User: A helical glutamate, met by nanobody arginines, sits in the site I am studying on ribosomal RNA large subunit methyltransferase E from Methanoculleus marisnigri.

Target: MGSQWTKDSVYRKAMKAGYRARAAYKLLEIQQRNGIIRPDDNVVDLGAAPGSWLQVLRDLTDGRVIGVDLNPIAPMEGVTTIVGDFTDPLVQERIREEAGGVVSVVVSDASPKLSGQKSYDQARAIGLGEDALAFACTVLKPGGNMVIKSFQGELFGELIAETRKHFYSVRGYRTKASRKGSAETYIIAKNFKGTCDDAEGPL

Starting nanobody: EVQLVESGGGLVQPGGSLTLSCAASGFTFISGRFAWYRQAPGKKRELVAYIRVAGSPNYMKSVKGRFTISRDNAKNSVYLQMNSLRAEDTAVYYCAARLLFRRTVYWGQGTLVTVSS

This is the structural model for those sequences.
Amino acid sequence: MGSQWTKDSVYRKAMKAGYRARAAYKLLEIQQRNGIIRPDDNVVDLGAAPGSWLQVLRDLTDGRVIGVDLNPIAPMEGVTTIVGDFTDPLVQERIREEAGGVVSVVVSDASPKLSGQKSYDQARAIGLGEDALAFACTVLKPGGNMVIKSFQGELFGELIAETRKHFYSVRGYRTKASRKGSAETYIIAKNFKGTCDDAEGPL
Amino acid sequence: EVQLVESGGGLVQPGGSLTLSCAASGFTFISGRFAWYRQAPGKKRELVAYIRVAGSPNYMKSVKGRFTISRDNAKNSVYLQMNSLRAEDTAVYYCAARLLFRRTVYWGQGTLVTVSS
């Protein structure tokens, strides 16, 4: 399927499906411009509540769709949901089991609850991004893709550089749906090298 | 130079409480991931609790519900509140840190906790 077929079809499906949240349009745009998800991909969505990205993913793939969030996600036919912290090793093992041991794409719209302290909130958002990258590296098949929410700032370049160690194509992408003045930027990582850093313990 | 300095160890009776502190310097504290480890005589060092840059604190089963890890970004300090202490909690407790995007784990020198009647 080429990128031309998806533009009109994806927009029509989005309107018919009644996507609830503005965030659905971010993922639709990312897919239309970058081609991250293929029709048979198994996909994990980190930070999935309330489920708007899951609605999009279910329509994009016939593979398994797994959503993970600290908050409960209303049940959705054809989607597995897990309530938990995706950095918890027990939650990660359950994600691998539900995916059947093979994940084609990891997407994350996870962000911390904002404290109002800009540098603290940015460090926490970048830290979640590093955690998502670490998880993706343990579960993605070679050639797999990753999309993670991030934020422009001093640490963004380091997260990009870290991501490039594991994917052949990495770039920042700001959606048109992002609020004006927001530092929000997605990292689009394609073609996983199949590498994972060895780390002992939770650090 | 990265430094972690533990304090607050001591002798306490079973059922008692202690608060351990870990003062951190030489790096951007808010970018740090922190953990407490302990090592009892003749045993391997084991994880007790950890707190990442974001996300919830995590605990090993044997201490969950009794111990609380926290961080105070204003004081550049990490704490371990230990309640309902037992003889088996006797150990040297170590603070450990890893910075975002770095491989090195930094360790403190340790603080001794003795739980004895």
């Amino acid at each position: 399927m080429g990128s031309q077929w998806t533009k009109d079809s994806v927009y029509r499906k989005a309107m018919k499906a009644g996507y609830r949240a503005r965030a659905a349009y971010k993922l639709l745009e990312i897919q239309q411009r970058n081609g991250i998800i293929r029709p048979d991909d198994n996909v994990v969505d980190l930070g999935a509540a309330p489920g708007s990205w899951l609605q999009v993913l279910r329509d994009l793939t016939d593979g398994r769709v797994i959503g993970v969030d600290l908050n409960p996600i209303a049940p959705m036919e054809g989607v597995t949901t897990i309530v938990g912290d995706f950095t918890d090793p027990l939650v990660q093992e359950r994600i691998r089991e539900e995916a059947g041991g093979v994940v084609s794409v990891v997407v994350s719209d996870a962000s911390p609850k904002l404290s109002g302290q800009k540098s603290y909130d940015q460090a926490r958002a970048i830290g979640l991004g590093e955690d998502a990258l670490a998880f993706a590296c343990t579960v993605l098949k070679p050639g797999g893709n990753m999309v993670i929410k991030s934020f422009q700032g001093e640490l963004f370049g380091e997260l990009i550089a870290e991501t490039r160690k594991h994917f052949y194509s990495v770039r920042g992408y700001r959606t048109k749906a992002s609020r004006k003045g927001s530092a929000e930027t997605y990292i689009i990582a394609k073609n996983f090298k199949g590498t994972c850093d060895d780390a002992e313990g939770p650090l | 130079e990265v430094q972690l300095v533990e304090s607050g160890g001591g002798l306490v009776q079973p059922g008692g409480s202690l608060t351990l502190s870990c003062a951190a310097s030489g790096f951007t504290f808010i970018s740090g991931r922190f953990a407490w480890y302990r090592q009892a005589p003749g045993k391997k060092r084991e994880l007790v609790a950890y707190i990442r840059v974001a996300g919830s604190p995590n605990y090993m089963k044997s201490v969950k519900g009794r111990f609380t890890i926290s961080r105070d970004n204003a004081k550049n300090s990490v704490y371990l509140q230990m309640n309902s202490l037992r003889a088996e909690d006797t150990a040297v407790y170590y603070c450990a840190a890893r910075l975002l995007f770095r491989r090195t784990v930094y360790w403190g020198q340790g603080t001794l906790v003795t739980v004895s009647s």

How do they fit together?

Expert: Numbering each chain sequentially, that glutamate is the target's Glu130. It forms salt bridges with the nanobody's Arg33 in CDR1 and Arg98 in CDR3, while its neighbor Asp131 pairs with Arg52 in CDR2. These structures and all effects on binding are computed, not measured in a laboratory. Each variant is built on and compared with the best design so far, called the template.

User: What happens with Ala96 to His plus Arg102 to His?

Expert: These CDR3 residues only graze the target, at Leu203 and Glu158 respectively. The pair is computed to be highly unfavorable. No reliable pose emerges, so contacts cannot explain the loss, and neither mutation can be singled out.

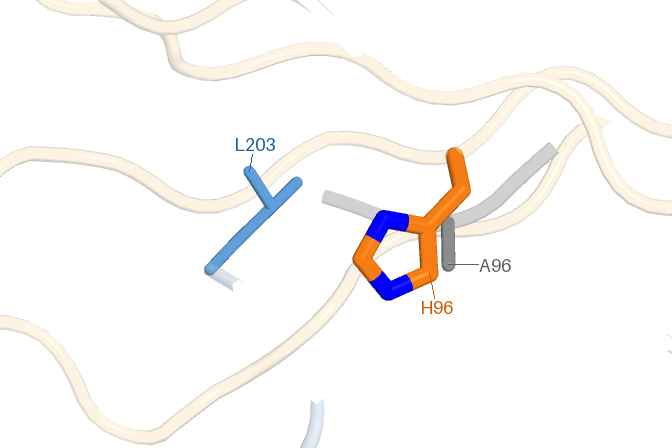
Ala96 to His beside target Leu203, with the old side chain gray, the new one orange and the target blue. Each close-up shows one of several predicted models, with close polar atoms joined by dashes; the description keeps to bonds found in a majority of the models.

User: And Thr104 to Arg?

Expert: Thr104, in CDR3, has no consistent target contact. Predicted binding is essentially unchanged, so the template stays. Arginine finds no lasting partner either, suggesting that added positive charge needs suitable placement to help.

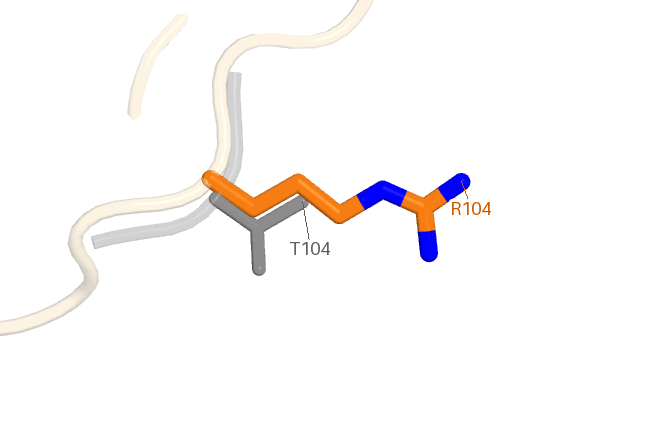
Thr104 to Arg, with no target residue near enough to draw.

User: What about Phe34 to Met?

Expert: Phe34, in CDR1, just brushes the target's Leu203. The modelled interface deteriorates sharply, and phenylalanine stays. Methionine makes the same marginal contact, which leaves the loss unexplained, though the ring may support the nanobody's own fold.

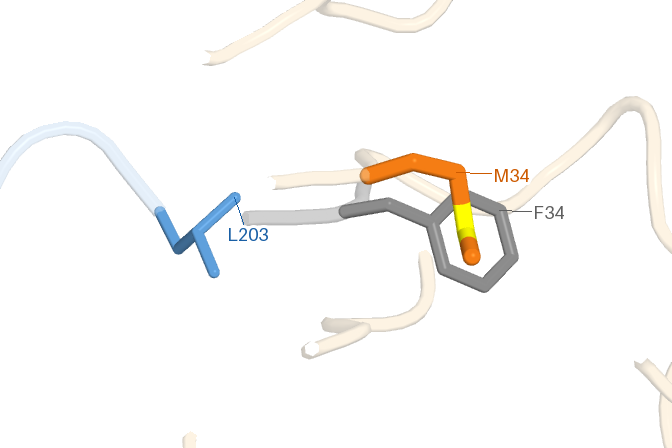
Phe34 to Met near target Leu203.

User: How does Arg98 to Phe fare?

Expert: Besides pairing with the target's Glu130, Arg98 lies against Leu203 and hydrogen-bonds to its backbone. The predicted loss is large, so arginine remains. The variant has no dependable pose, plausibly because phenylalanine supplies neither the charge nor the side-chain hydrogen bond.

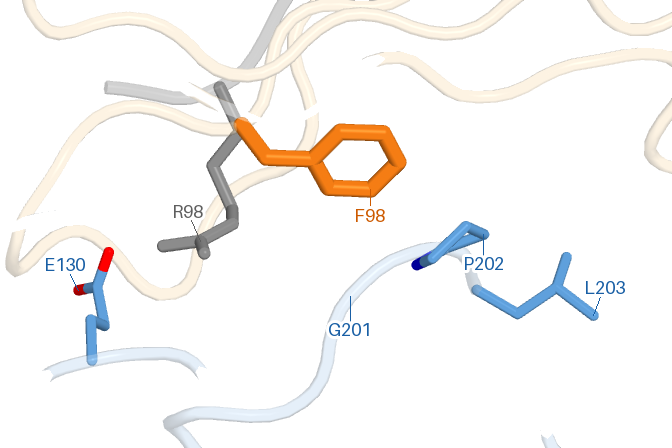
Arg98 to Phe with target Glu130, Pro202 and Leu203.

User: Suppose Ser31 to Tyr comes with Arg102 to Lys?

Expert: Ser31, in CDR1, scarcely reaches the target's Ala123 and Leu155, and Arg102 skims Glu158. The calculation favors this variant, which becomes the template. Tyr31 rests against Ala123 and Leu155 and hydrogen-bonds to the target's Glu154, while Lys102 has no steady partner. Better coverage of a nonpolar patch is a likely reason, although this variant cannot separate the mutations.

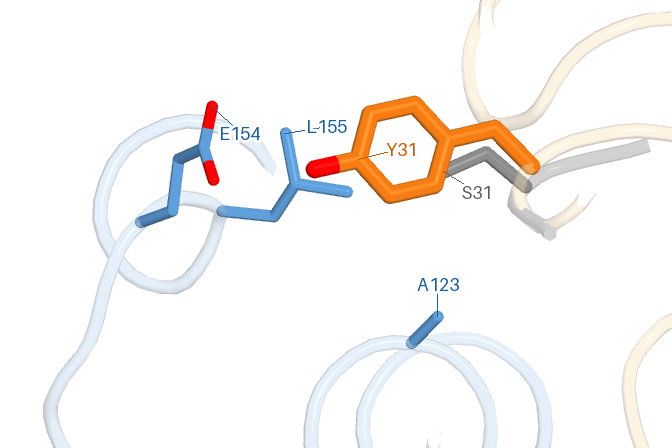
Ser31 to Tyr with target Ala123, Glu154 and Leu155.

User: What of Asn58 to His with Leu100 to Tyr?

Expert: Asn58, in CDR2, lightly touches the target's Asp88 and Pro89, and Leu100, in CDR3, leans on Glu130. The pair probably impairs predicted binding and is set aside. His58 holds no steady contact. Tyr100 meets the target's Ala123, Gly127 and Leu155 and hydrogen-bonds to the Ala123 backbone, but the nanobody's Val53 and Ala54 lose packing on that helix. The ring may crowd them, though either mutation could be responsible.

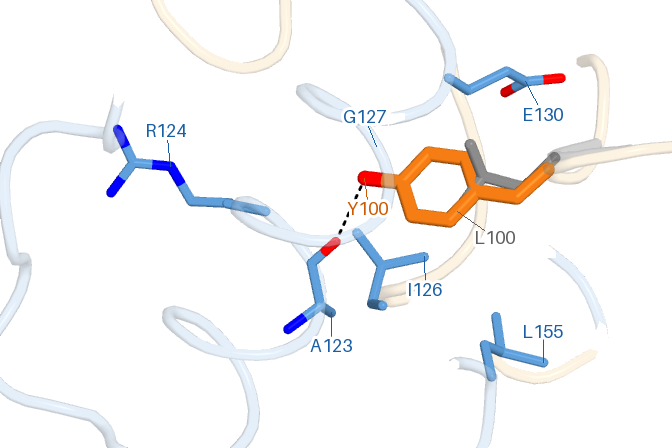
Leu100 to Tyr with target Ala123, Gly127, Glu130 and Leu155.

User: Does Ile30 to Val matter?

Expert: Ile30, in CDR1, covers the target's Ser119, Tyr120 and Ala123. The mutation is computed to be neutral and is not kept. Valine gives up Ser119 but retains the others, which apparently suffices.

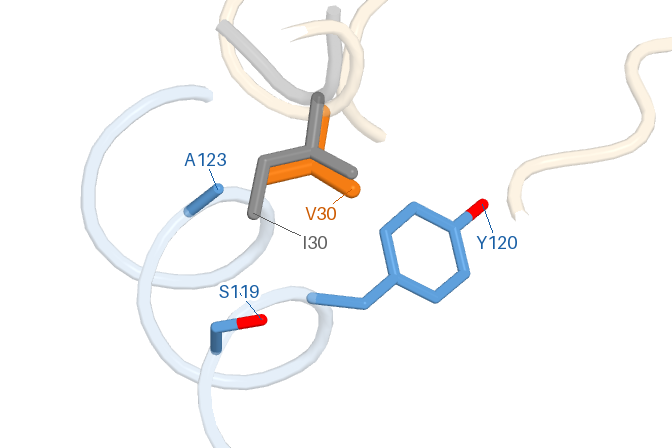
Ile30 to Val with target Ser119, Tyr120 and Ala123.

User: And Ala54 to Gln?

Expert: Ala54, in CDR2, sits against the target's Arg124. There is no clear predicted gain or loss, so alanine stays. Glutamine hydrogen-bonds to Arg124 and also reaches the target's Pro112 and Leu128, while the nanobody's Leu100 comes off Glu130. These changes may cancel.

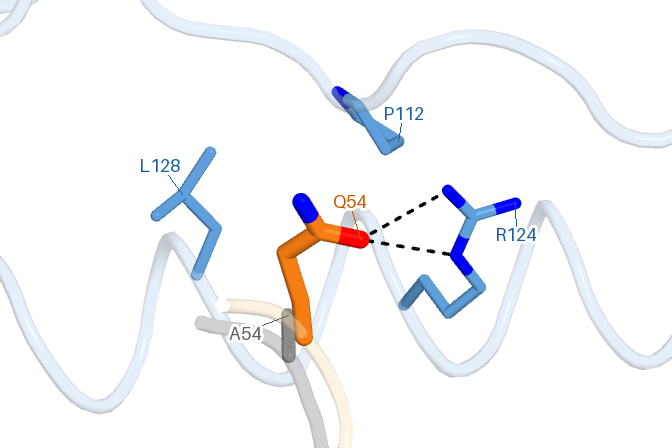
Ala54 to Gln with target Pro112, Arg124 and Leu128.

User: What does Tyr31 to Leu do?

Expert: Tyr31 contacts the target's Ala123 and Leu155 and hydrogen-bonds to Glu154. Leucine is predicted to impair binding, so tyrosine is retained. Like the original serine, leucine hardly reaches this patch, suggesting that tyrosine's length and ring matter more than nonpolar character alone.

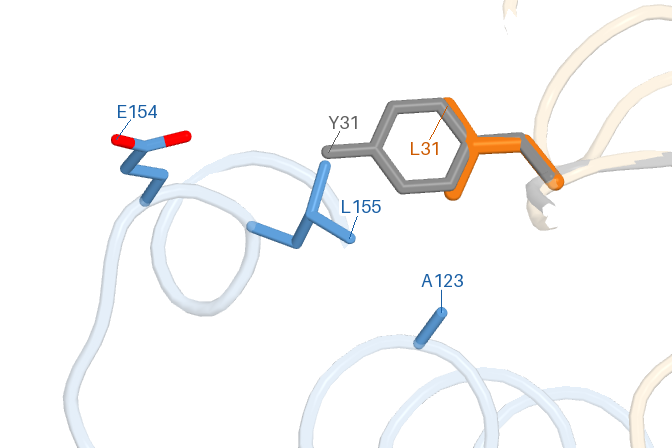
Tyr31 to Leu with target Ala123, Glu154 and Leu155.

User: How about Val53 to Leu?

Expert: Val53, in CDR2, lies against the target's Ala123 and Gly127. The modelled interface improves, and Leu53 joins the template. It packs against the target's Ala123 and Arg124, and its backbone hydrogen-bonds to Arg124. The nanobody's Leu100 also gains contact with target Ile126, so the longer side chain may seat the loops better along this helix.

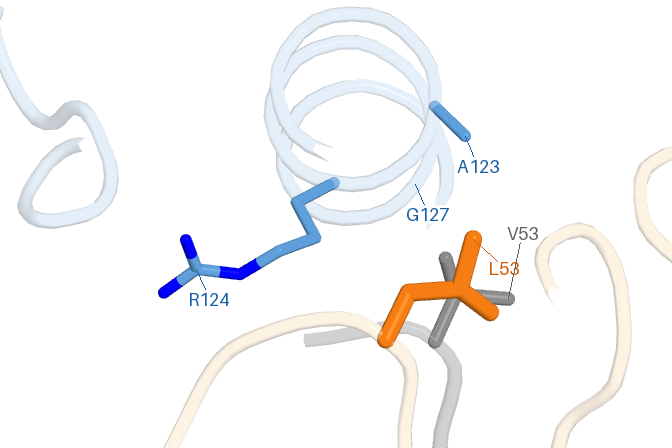
Val53 to Leu with target Ala123, Arg124 and Gly127.

User: What follows from Arg52 to Tyr?

Expert: Arg52 pairs with the target's Asp131, touches Thr87 and hydrogen-bonds to the Pro202 backbone. The calculation shows no real preference, so arginine stays. Tyrosine packs against the same residues and preserves the hydrogen bond, perhaps compensating for the missing salt bridge.

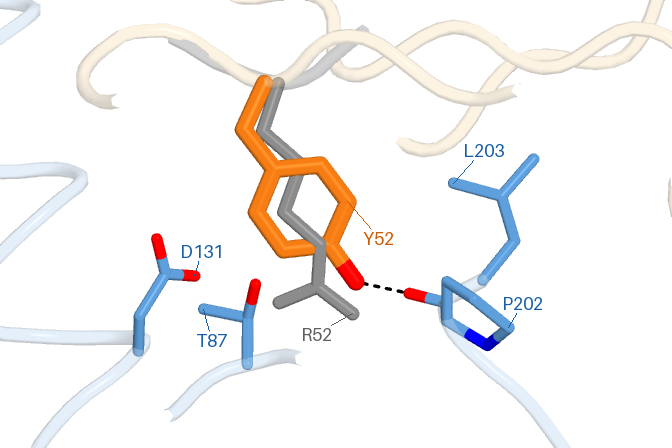
Arg52 to Tyr with target Thr87, Asp131 and Pro202.

User: And Ser56 to Leu?

Expert: Ser56, in CDR2, hydrogen-bonds through its backbone to the target's Asp85. Predicted binding holds about level, and the template is unchanged. Leucine adds contact with the target's Leu70 and keeps the backbone bond, which presumably depends little on the side chain.

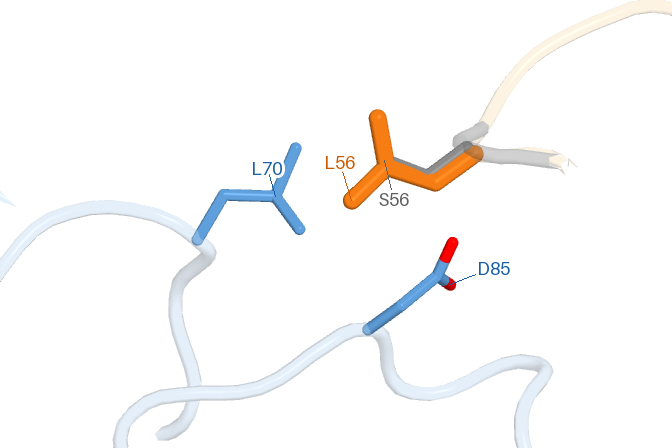
Ser56 to Leu with target Leu70 and Asp85.

User: What about Arg33 to His together with Ala97 to Ile?

Expert: Arg33 forms salt bridges with the target's Glu130 and Asp131 and hydrogen-bonds to the Gly127 backbone. Ala97, in CDR3, grazes target Leu203. The combination is computed to be roughly neutral and is not adopted. His33 hydrogen-bonds to Glu130, and the nanobody's Arg52 gains a salt bridge there, possibly replacing what is lost. Ile97 still only grazes Leu203.

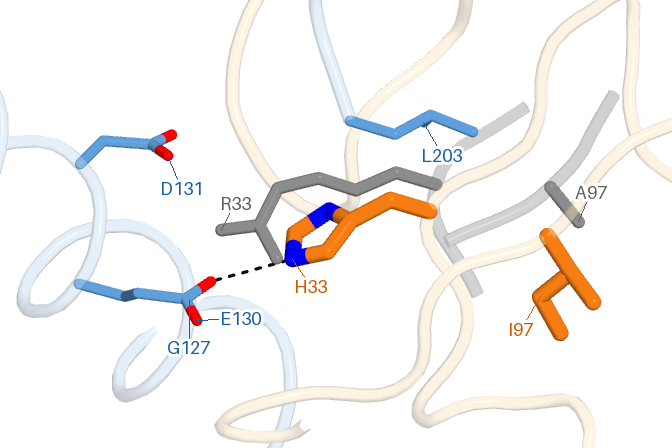
Arg33 to His and Ala97 to Ile with target Gly127, Glu130, Asp131 and Leu203.

User: And Arg33 to His alone?

Expert: Arg33 starts with the same links to the target's Gly127, Glu130 and Asp131. This time there is a predicted gain, and His33 enters the template. Again histidine hydrogen-bonds to Glu130, while the nanobody's Arg52 pairs with both acids. A smaller, largely neutral residue may relieve crowding among the arginines. The comparison implies that Ile97 offsets this benefit, for reasons its contacts do not reveal.

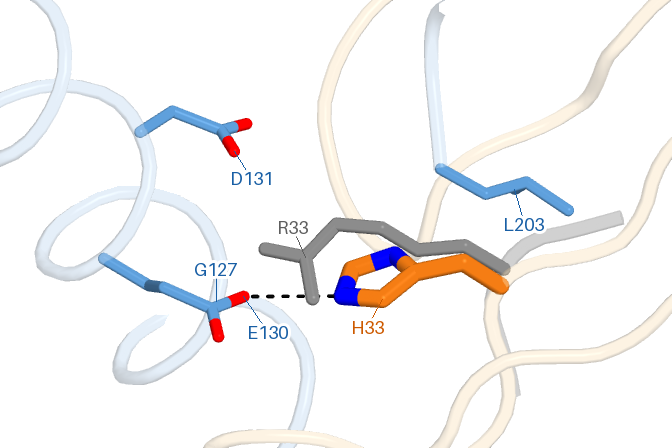
Arg33 to His with target Gly127, Glu130 and Asp131.

User: How does Arg52 to Ser compare?

Expert: Arg52 now engages the target's Glu130, Asp131 and Pro202 backbone. Serine is disfavored by the calculation, so arginine remains. Ser52 hardly reaches Asp131, and the nanobody's Leu53 and Ala54 lose hold of target Arg124 and Leu128 respectively. Since tyrosine is tolerated in the earlier template, reach may matter as much as charge.

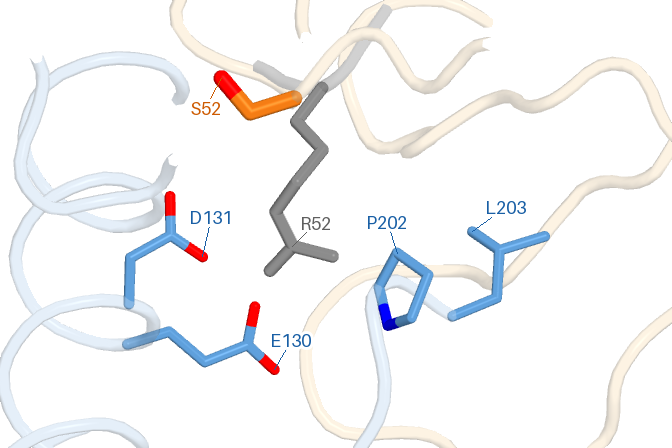
Arg52 to Ser with target Glu130, Asp131 and Pro202.

User: What happens with Ile30 to Val plus Phe101 to Leu?

Expert: Ile30 touches the target's Ser119 and Tyr120. Phe101, in CDR3, nestles among target Ile126, Glu130, Glu158, Leu159 and Glu162, its backbone hydrogen-bonding to Glu130. The modelled interface is about as good as before, and neither mutation is kept. Of these contacts only Glu162 is lost, so smaller nonpolar side chains seem adequate.

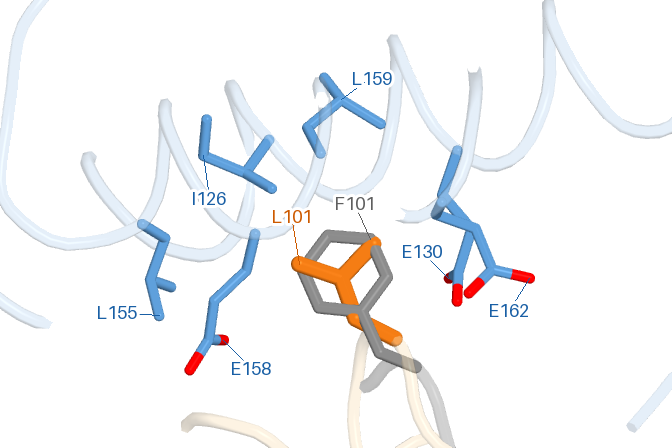
Phe101 to Leu with target Ile126, Glu130, Glu158, Leu159 and Glu162.

User: Which design ranks highest overall?

Expert: The template carrying Ser31 to Tyr, Arg33 to His, Val53 to Leu and Arg102 to Lys. Its predicted binding is far better than the starting nanobody's, and its interface is modelled with confidence.

Final nanobody: EVQLVESGGGLVQPGGSLTLSCAASGFTFIYGHFAWYRQAPGKKRELVAYIRLAGSPNYMKSVKGRFTISRDNAKNSVYLQMNSLRAEDTAVYYCAARLLFKRTVYWGQGTLVTVSS

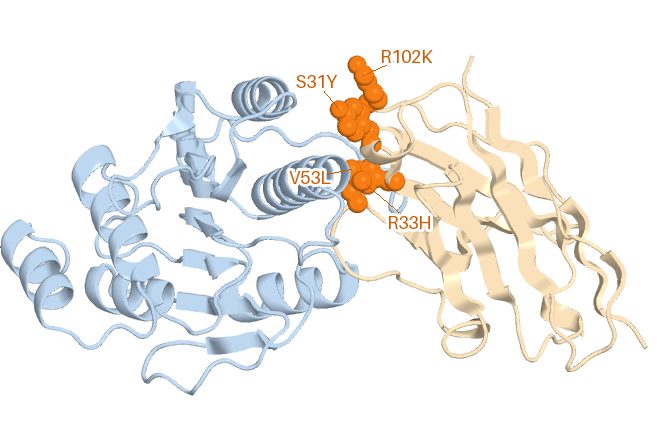
The final complex, with the target pale blue, the nanobody pale orange and side chains that differ from the start as orange spheres.

User: So what does this target want from a binder?

Expert: Around the target's Glu130 and Asp131, the predictions favor arginine at nanobody position 98, histidine over arginine at 33, and a long, hydrogen-bonding side chain at 52. Along the target's helices, they favor Tyr31 of the nanobody reaching Ala123 and Leu155, and Leu53 lying against Arg124. Nonpolar residues at nanobody positions 30, 100 and 101 complete the packing, with smaller ones tolerated at 30 and 101.

Larger side chains tried at nanobody positions 54, 56 and 104 bring no predicted gain. The calculations argue against methionine at 34, phenylalanine at 98, serine at 52, leucine at 31 and, alongside His33, isoleucine at 97. They also disfavor histidines at 96 and 102 together and, less certainly, His58 with Tyr100.